Changes to a minibinder against a bacterial UDP-N-acetylglucosamine kinase

The surface that the binder covered on this bacterial UDP-N-acetylglucosamine kinase consisted of an exposed β-strand, the helix beside it and a neighbouring loop. The target sequence may represent only one domain of the enzyme. All structures and binding outcomes described here came from computation, and none was measured.

Target sequence: MSPNVYIVAGPNGAGKTTFAREFLPNYVKCLEFANADLIAEGISPFSPEQAAIRAGRLMIEQIHLLANRSSDFGFETTLAGKSYVRLLADLKSKDYRIYLYFL

Starting binder, 73 residues: QRSRLSFPVILIERDESGRIVIDINDFSLRRGRLLRRHYELSIPPAELLRAVAALIEEIRKRRSLRRVVRRFQ

This is the structural model for those sequences.
Amino acid sequence: MSPNVYIVAGPNGAGKTTFAREFLPNYVKCLEFANADLIAEGISPFSPEQAAIRAGRLMIEQIHLLANRSSDFGFETTLAGKSYVRLLADLKSKDYRIYLYFL
Amino acid sequence: QRSRLSFPVILIERDESGRIVIDINDFSLRRGRLLRRHYELSIPPAELLRAVAALIEEIRKRRSLRRVVRRFQ
Repeated sequence: MSPNVYIVAGPNGAGKTTFAREFLPNYVKCLEFANADLIAEGISPFSPEQAAIRAGRLMIEQIHLLANRSSDFGFETTLAGKSYVRLLADLKSKDYRIYLYFL
Repeated sequence: QRSRLSFPVILIERDESGRIVIDINDFSLRRGRLLRRHYELSIPPAELLRAVAALIEEIRKRRSLRRVVRRFQ
């Protein structure tokens, strides 16, 4: 059975985290979730923008760890730039079903 | 907190022949009614990156996703 990845996409302020917190555990029964903003706040709670680059790198590492285990997981993104196109190709090479929810 | 005009849901999977199937559900809310426009695209794996990039571009520009389907058929 192919593993699933649930990607919540949209601009900042679109409600991605709120949607993901309700949708992933309750509707698709997925408890694994990668979120760079939450990582940044964990590293630097009073100035998360100072941790943004490091948090983004850590999120990508978490995604690769989850994908190497063929775990179902979700993450949120703006889909800015072209770097996420290669991430999608990597997930597809691991036979992931990719669900993309645009907010 | 405005209502969204369009919220596409896209599923990307591999079929039994090894081709990439992209299932596109373009949901929109107009005058209180939920509308669904459904497209399906079947492409070789080598075209995946180009197709996804084109879909993201059309979504950001709030254009019809049918344009991508036509381009890749």

In the starting model, the binder's first strand paired with the target strand, with binder P8, I10 and I12 hydrogen-bonded through the backbone to target F102, L100 and I98, respectively. The binder's first helix lay against target L79, V85, L88, A89, K92 and F102. Every change below was made in the binder, on the best design so far.

1. When introduced into the starting binder, P8Y/L11W/E13Y impaired predicted binding. All three positions lay in the pairing strand, where P8 had packed on target F102, L11 on target Y99, and E13 had formed a salt bridge with target R97. The mutant could not be placed reliably on the target. Added aromatic bulk and the lost negative charge were both plausible causes.

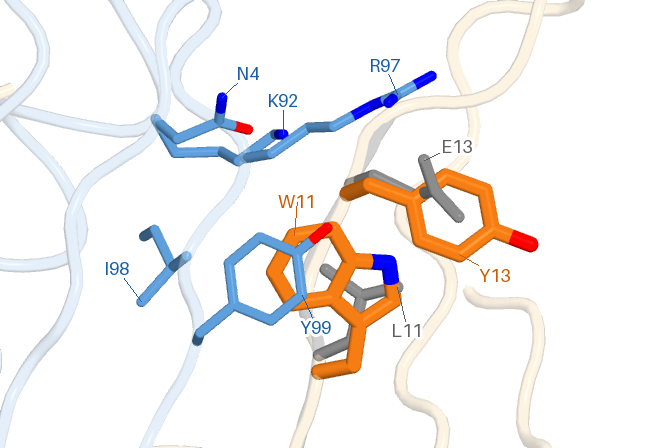
L11W and E13Y near target K92, R97 and Y99, with the mutant laid onto the earlier pose, old side chains in gray, new ones in orange and target residues in blue. In every panel, a dashed line is a polar contact in that particular model; the discussion ignores those that don't recur across predictions.

2. The modelled interface after I56V/I59L/R60P was plausibly less stable. In the binder helix, I56 had packed on target L79 and I59 on target F102, while R60 had hydrogen-bonded to the L79 backbone. Again no trustworthy pose emerged. Proline cannot supply that bond and tends to break helices, which made it the natural suspect, although it was not tested alone.

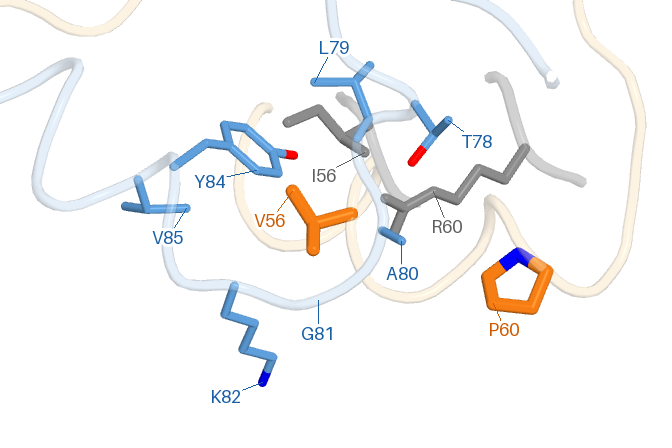
I56V and R60P near target L79, A80, Y84 and V85.

3. The P8V mutant was predicted to perform far better than the starting binder and became the best design so far. Valine kept the backbone bond to target F102 but gave up proline's packing on it. Next door, binder F7 gained contacts with target F19, Y101 and L103, while binder L49 lost target A89. A β-branched residue suits a strand much better than proline does, so this end of the strand probably settled more readily against the target.

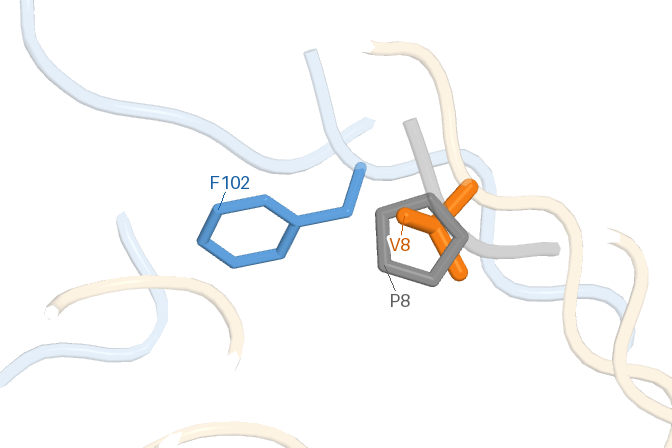
P8V beside target F102.

4. Predicted binding under K61H was impaired, and the change was dropped. Neither lysine nor histidine at this helix position made a lasting contact with the target, so the contacts did not explain the loss.

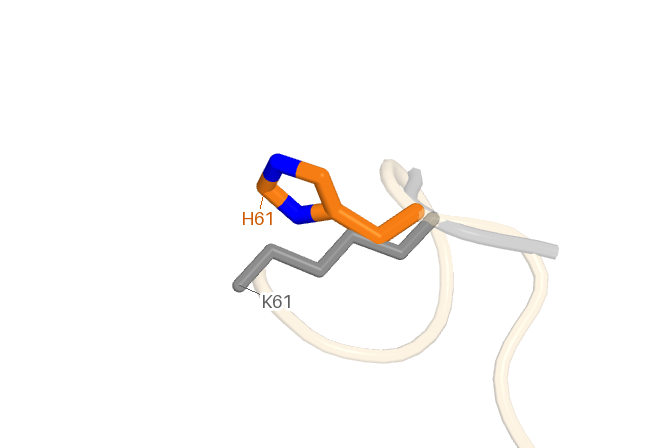
K61H, with no target residue near enough to be drawn.

5. F7L improved computed binding and was carried forward. At the start of the binder strand, phenylalanine had touched target F19, Y101 and L103, whereas leucine touched only Y101. The contacts gave no clear reason for the gain, but they suggested that the ring's wider reach had not been needed.

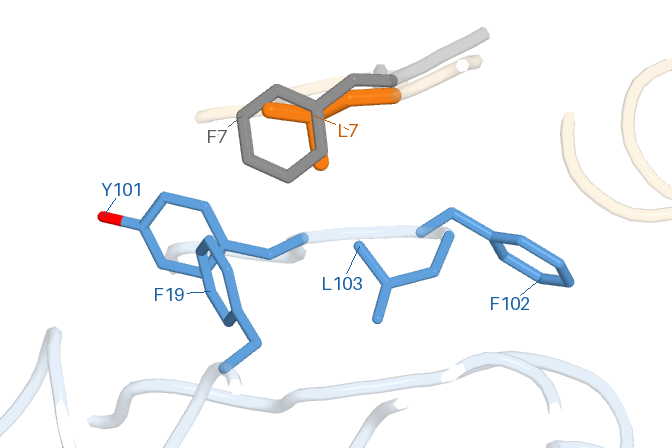
F7L among target F19, Y101, F102 and L103.

6. Introducing V8T/V52L/I59L improved predicted binding, and all three changes were kept. T8, β-branched like valine, retained the backbone bond to target F102, and L59 packed on that ring as isoleucine had. The clearest difference lay in the helix, where V52 had only grazed target L88 and the longer L52 packed on both L88 and A89. Binder L48 also gained target A89, and binder A53 and I56 gained target V85, though I56 lost target Y84. Closer hydrophobic packing between the helices was a reasonable explanation, but no single change could be credited.

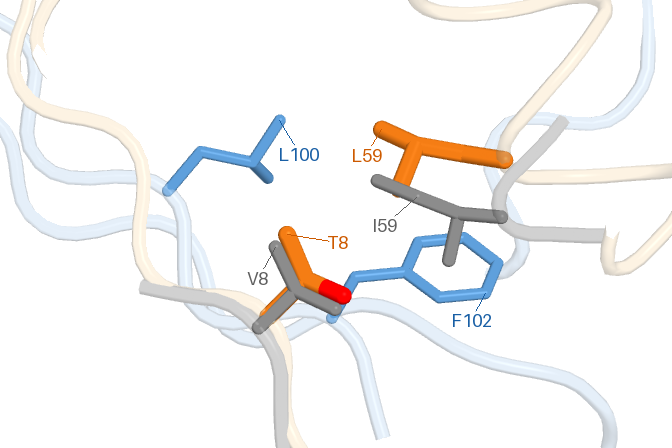
V8T and I59L near target L100 and F102.

7. After L11V/E13D/R60L, the modelled interface was plausibly more stable, and this mutant became the best design so far. In the strand, V11 kept the contact with target Y99 and added target R97. E13 had formed a salt bridge with R97 alone, whereas the shorter D13 bridged to both target K92 and R97 and also packed against R97. In the helix, R60 had by now been packing on target L79, and leucine covered both L79 and F102. An acid between basic side chains and a leucine on a nonpolar patch both made chemical sense, though their contributions were not separated.

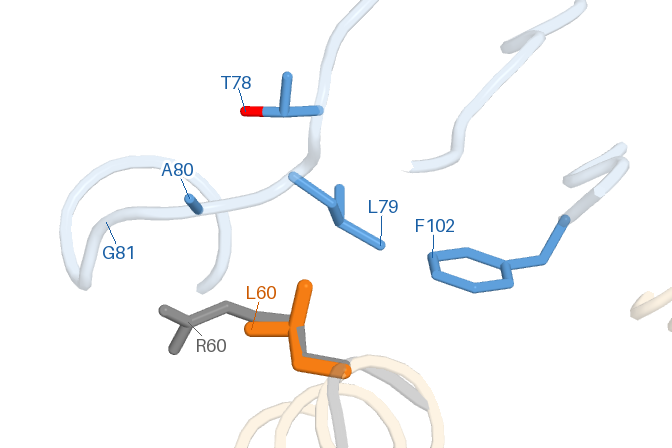
R60L near target L79, A80 and F102.

8. The L49R mutant was predicted to perform on par with the best design so far and was not adopted. Arginine kept leucine's packing on V85 and A89 of the target helix and added target R86. Its aliphatic stem probably stood in for leucine, and the extra contact brought no evident benefit.

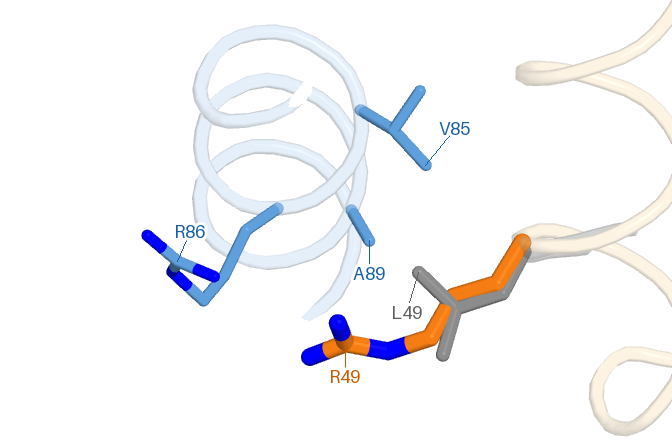
L49R against target V85, R86 and A89.

9. Computed binding under I10W/V11Y/R62I was severely impaired. W10 retained the backbone bond and packing with target L100, but Y11 held only target Y99 and lost R97. R62, in the loop after the binder helix, had hydrogen-bonded to the backbone of target L103, which an isoleucine side chain cannot do. The salt bridge from binder R14 to target D95 also disappeared. Polar contacts were thus lost at both ends of the target strand, perhaps partly because the large rings disturbed the fit.

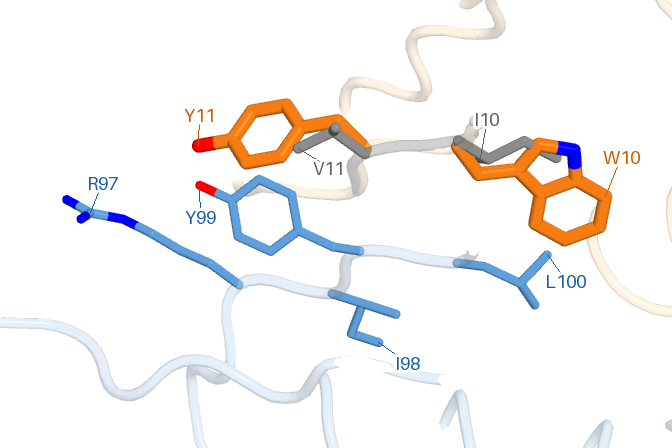
I10W and V11Y along target R97, I98, Y99 and L100.

10. V11A had essentially no effect on predicted binding, and valine stayed. Alanine still packed on target Y99 but no longer reached target R97. That contact therefore seemed dispensable, and a small side chain appeared sufficient at this strand position.

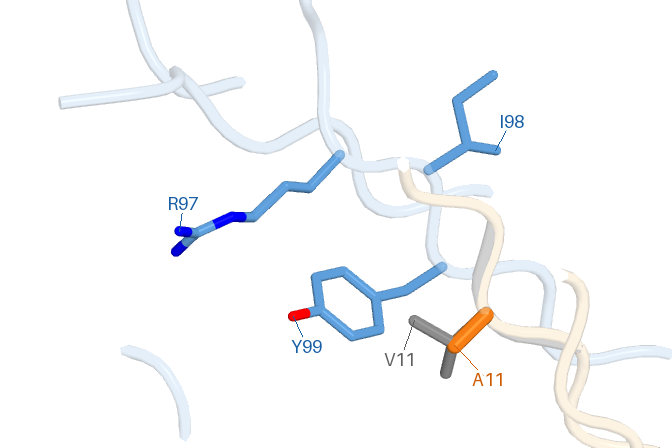
V11A opposite target R97, I98 and Y99.

11. Putting I10T/I12M/A53H into the binder greatly impaired predicted binding. I10 and I12 had paired with and packed on target L100 and I98, and A53 had rested against target V85. The mutant yielded no dependable model of the complex. Threonine offered less nonpolar surface, methionine lacked β-branching, and histidine put a polar ring where a methyl group had fitted; any of these could have contributed.

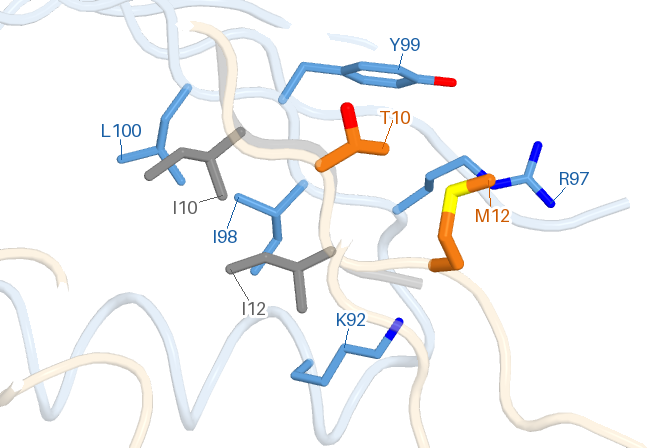
I10T and I12M near target K92, I98 and L100.

12. With L52A/L59V/R62S, the modelled interface was plausibly much less stable. A52 scarcely reached target L88 and lost A89, V59 still packed on target F102, and S62 lost the bond to target L103. Binder L48, A53 and I12 also lost their packing on target A89, V85 and I98, respectively. New contacts from binder T8 and I10 to target F102, and from binder I56 to target Y84, did not compensate. This largely reversed the helix packing gained in mutant 6, consistent with a need for leucine's reach at position 52, though the other changes may have shared the blame.

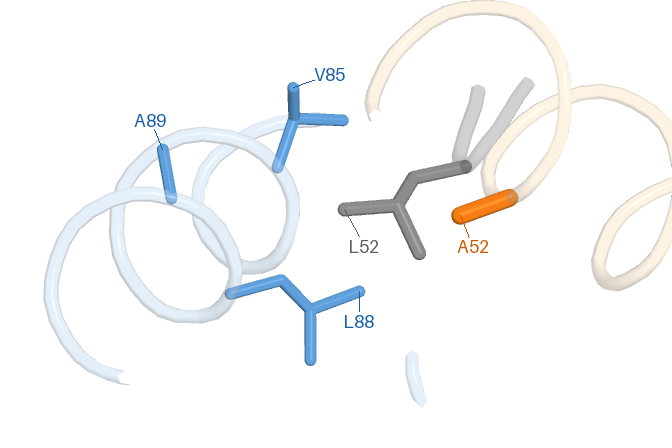
L52A facing target V85, L88 and A89.

13. The L49R/L59P/R62A mutant was predicted to perform worse than the best design so far. R49 kept target A89 and traded V85 for a salt bridge with target D90. P59 no longer held target F102, and A62 lost the bond to target L103. Binder A53 and L60 came away from target V85 and L79, while binder I56 gained target L88. Since L49R alone had been neutral, the helix proline and the missing arginine at 62 were the likelier causes.

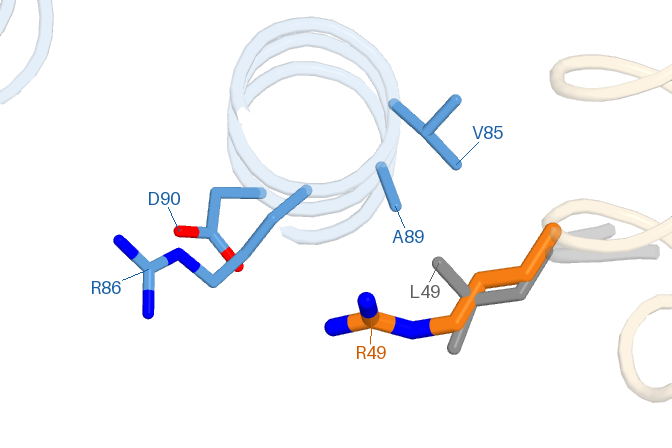
L49R near target V85, R86, A89 and D90.

14. Predicted binding under L5G was preserved, and the change was not kept. This loop position ahead of the binder strand had no persistent target contact with either residue. Binder I12 lost its packing on target I98, apparently at little cost.

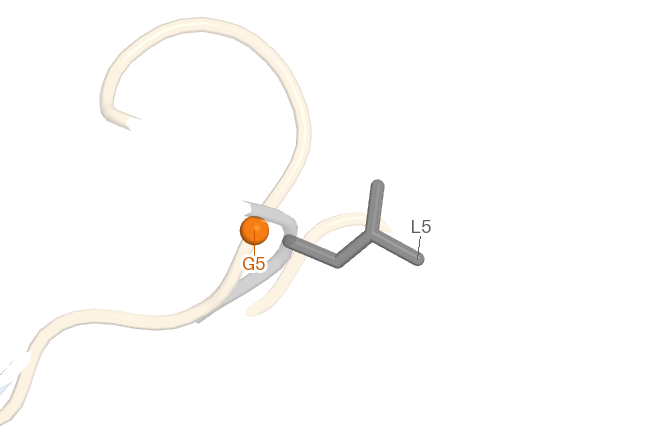
L5G, with no target residue within drawing range.

15. V11I/I12E/L59V sharply weakened computed binding. V59 still packed on target F102, but the binder strand slipped by one residue. I11 took over the backbone bond and packing with target I98, L7 replaced T8 as the partner of target F102, and T8 replaced L7 and V9 against target Y101. E12 formed a salt bridge with target R97, and both I11 and E12 made backbone hydrogen bonds to target K92. The slip plausibly kept the new charge out of a nonpolar site at the expense of the original register.

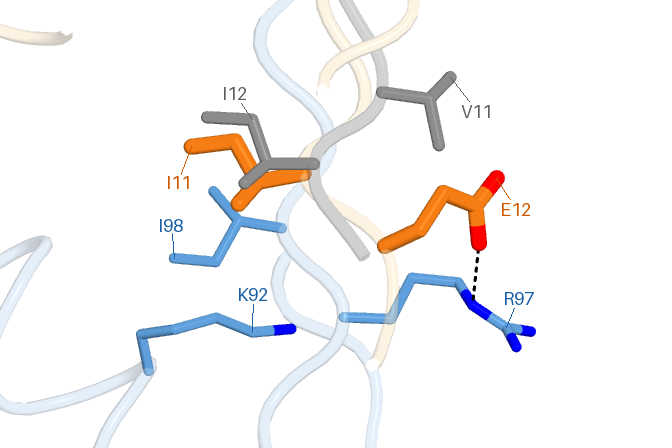
V11I and I12E near target K92, R97 and I98, with the old binder laid onto the new pose.

16. When introduced into the binder, V11E/L52M/L59F greatly impaired predicted binding. E11 kept target Y99 and formed a salt bridge with target R97, and F59 packed on target F102. M52, however, held only target L88, while binder L48 lost target A89 and binder A53 and I56 lost target V85. As in mutant 12, binder T8 and I10 gained target F102 and I56 gained target Y84. The repeated pattern suggested a poorer seating of the helix, perhaps from flexible methionine or bulky phenylalanine, which the new salt bridge did not offset.

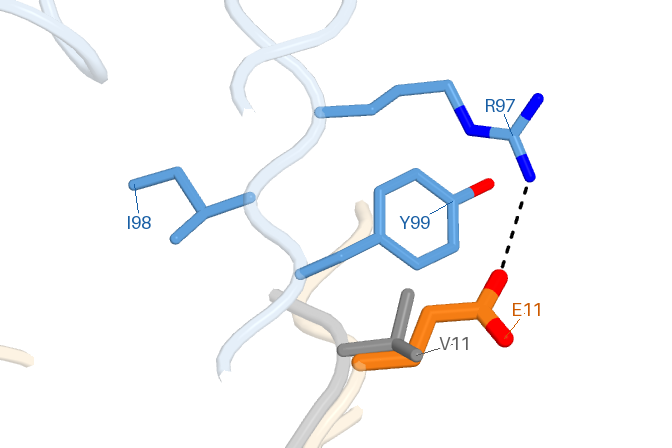
V11E beside target R97, I98 and Y99.

The best design overall was mutant 7, which carried F7L/P8T/L11V/E13D/V52L/I59L/R60L relative to the start. It was predicted to bind far better than the starting binder, and its interface was modelled with confidence.

Final binder: QRSRLSLTVIVIDRDESGRIVIDINDFSLRRGRLLRRHYELSIPPAELLRALAALIEELLKRRSLRRVVRRFQ

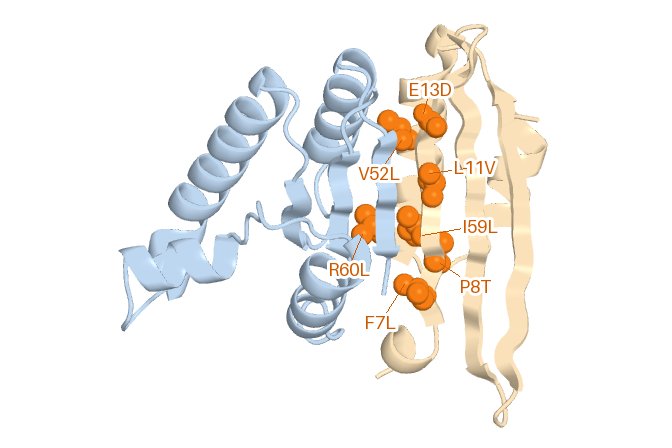
The whole final complex, with the target in pale blue, the binder in pale orange and side chains that differ from the start as orange spheres.

The predictions favored a binder strand held in register, with positions 8, 10 and 12 bonded through the backbone to target F102, L100 and I98. That meant valine or threonine at 8, isoleucine at 10 and 12, leucine at 7 against target Y101, and a small nonpolar residue at 11. At the ends of the strand pairing, the preferred design had D13 between target K92 and R97, R14 against target D95, and R62 reaching the backbone of target L103.

On the binder helix, the models favored leucine at 52 against target L88 and A89, A53 and I56 against target V85, and leucines at 59 and 60 over target F102, with L60 also covering L79. Position 49 tolerated arginine. The changes to avoid, judged mostly from combined mutants, were proline in the pairing strand or helix, large aromatics at 10 and 11, a charge at 12, a smaller or more flexible side chain at 52, and loss of R62. Extra contacts, even salt bridges, did not rescue predicted binding once the strand register or helix packing had been disturbed.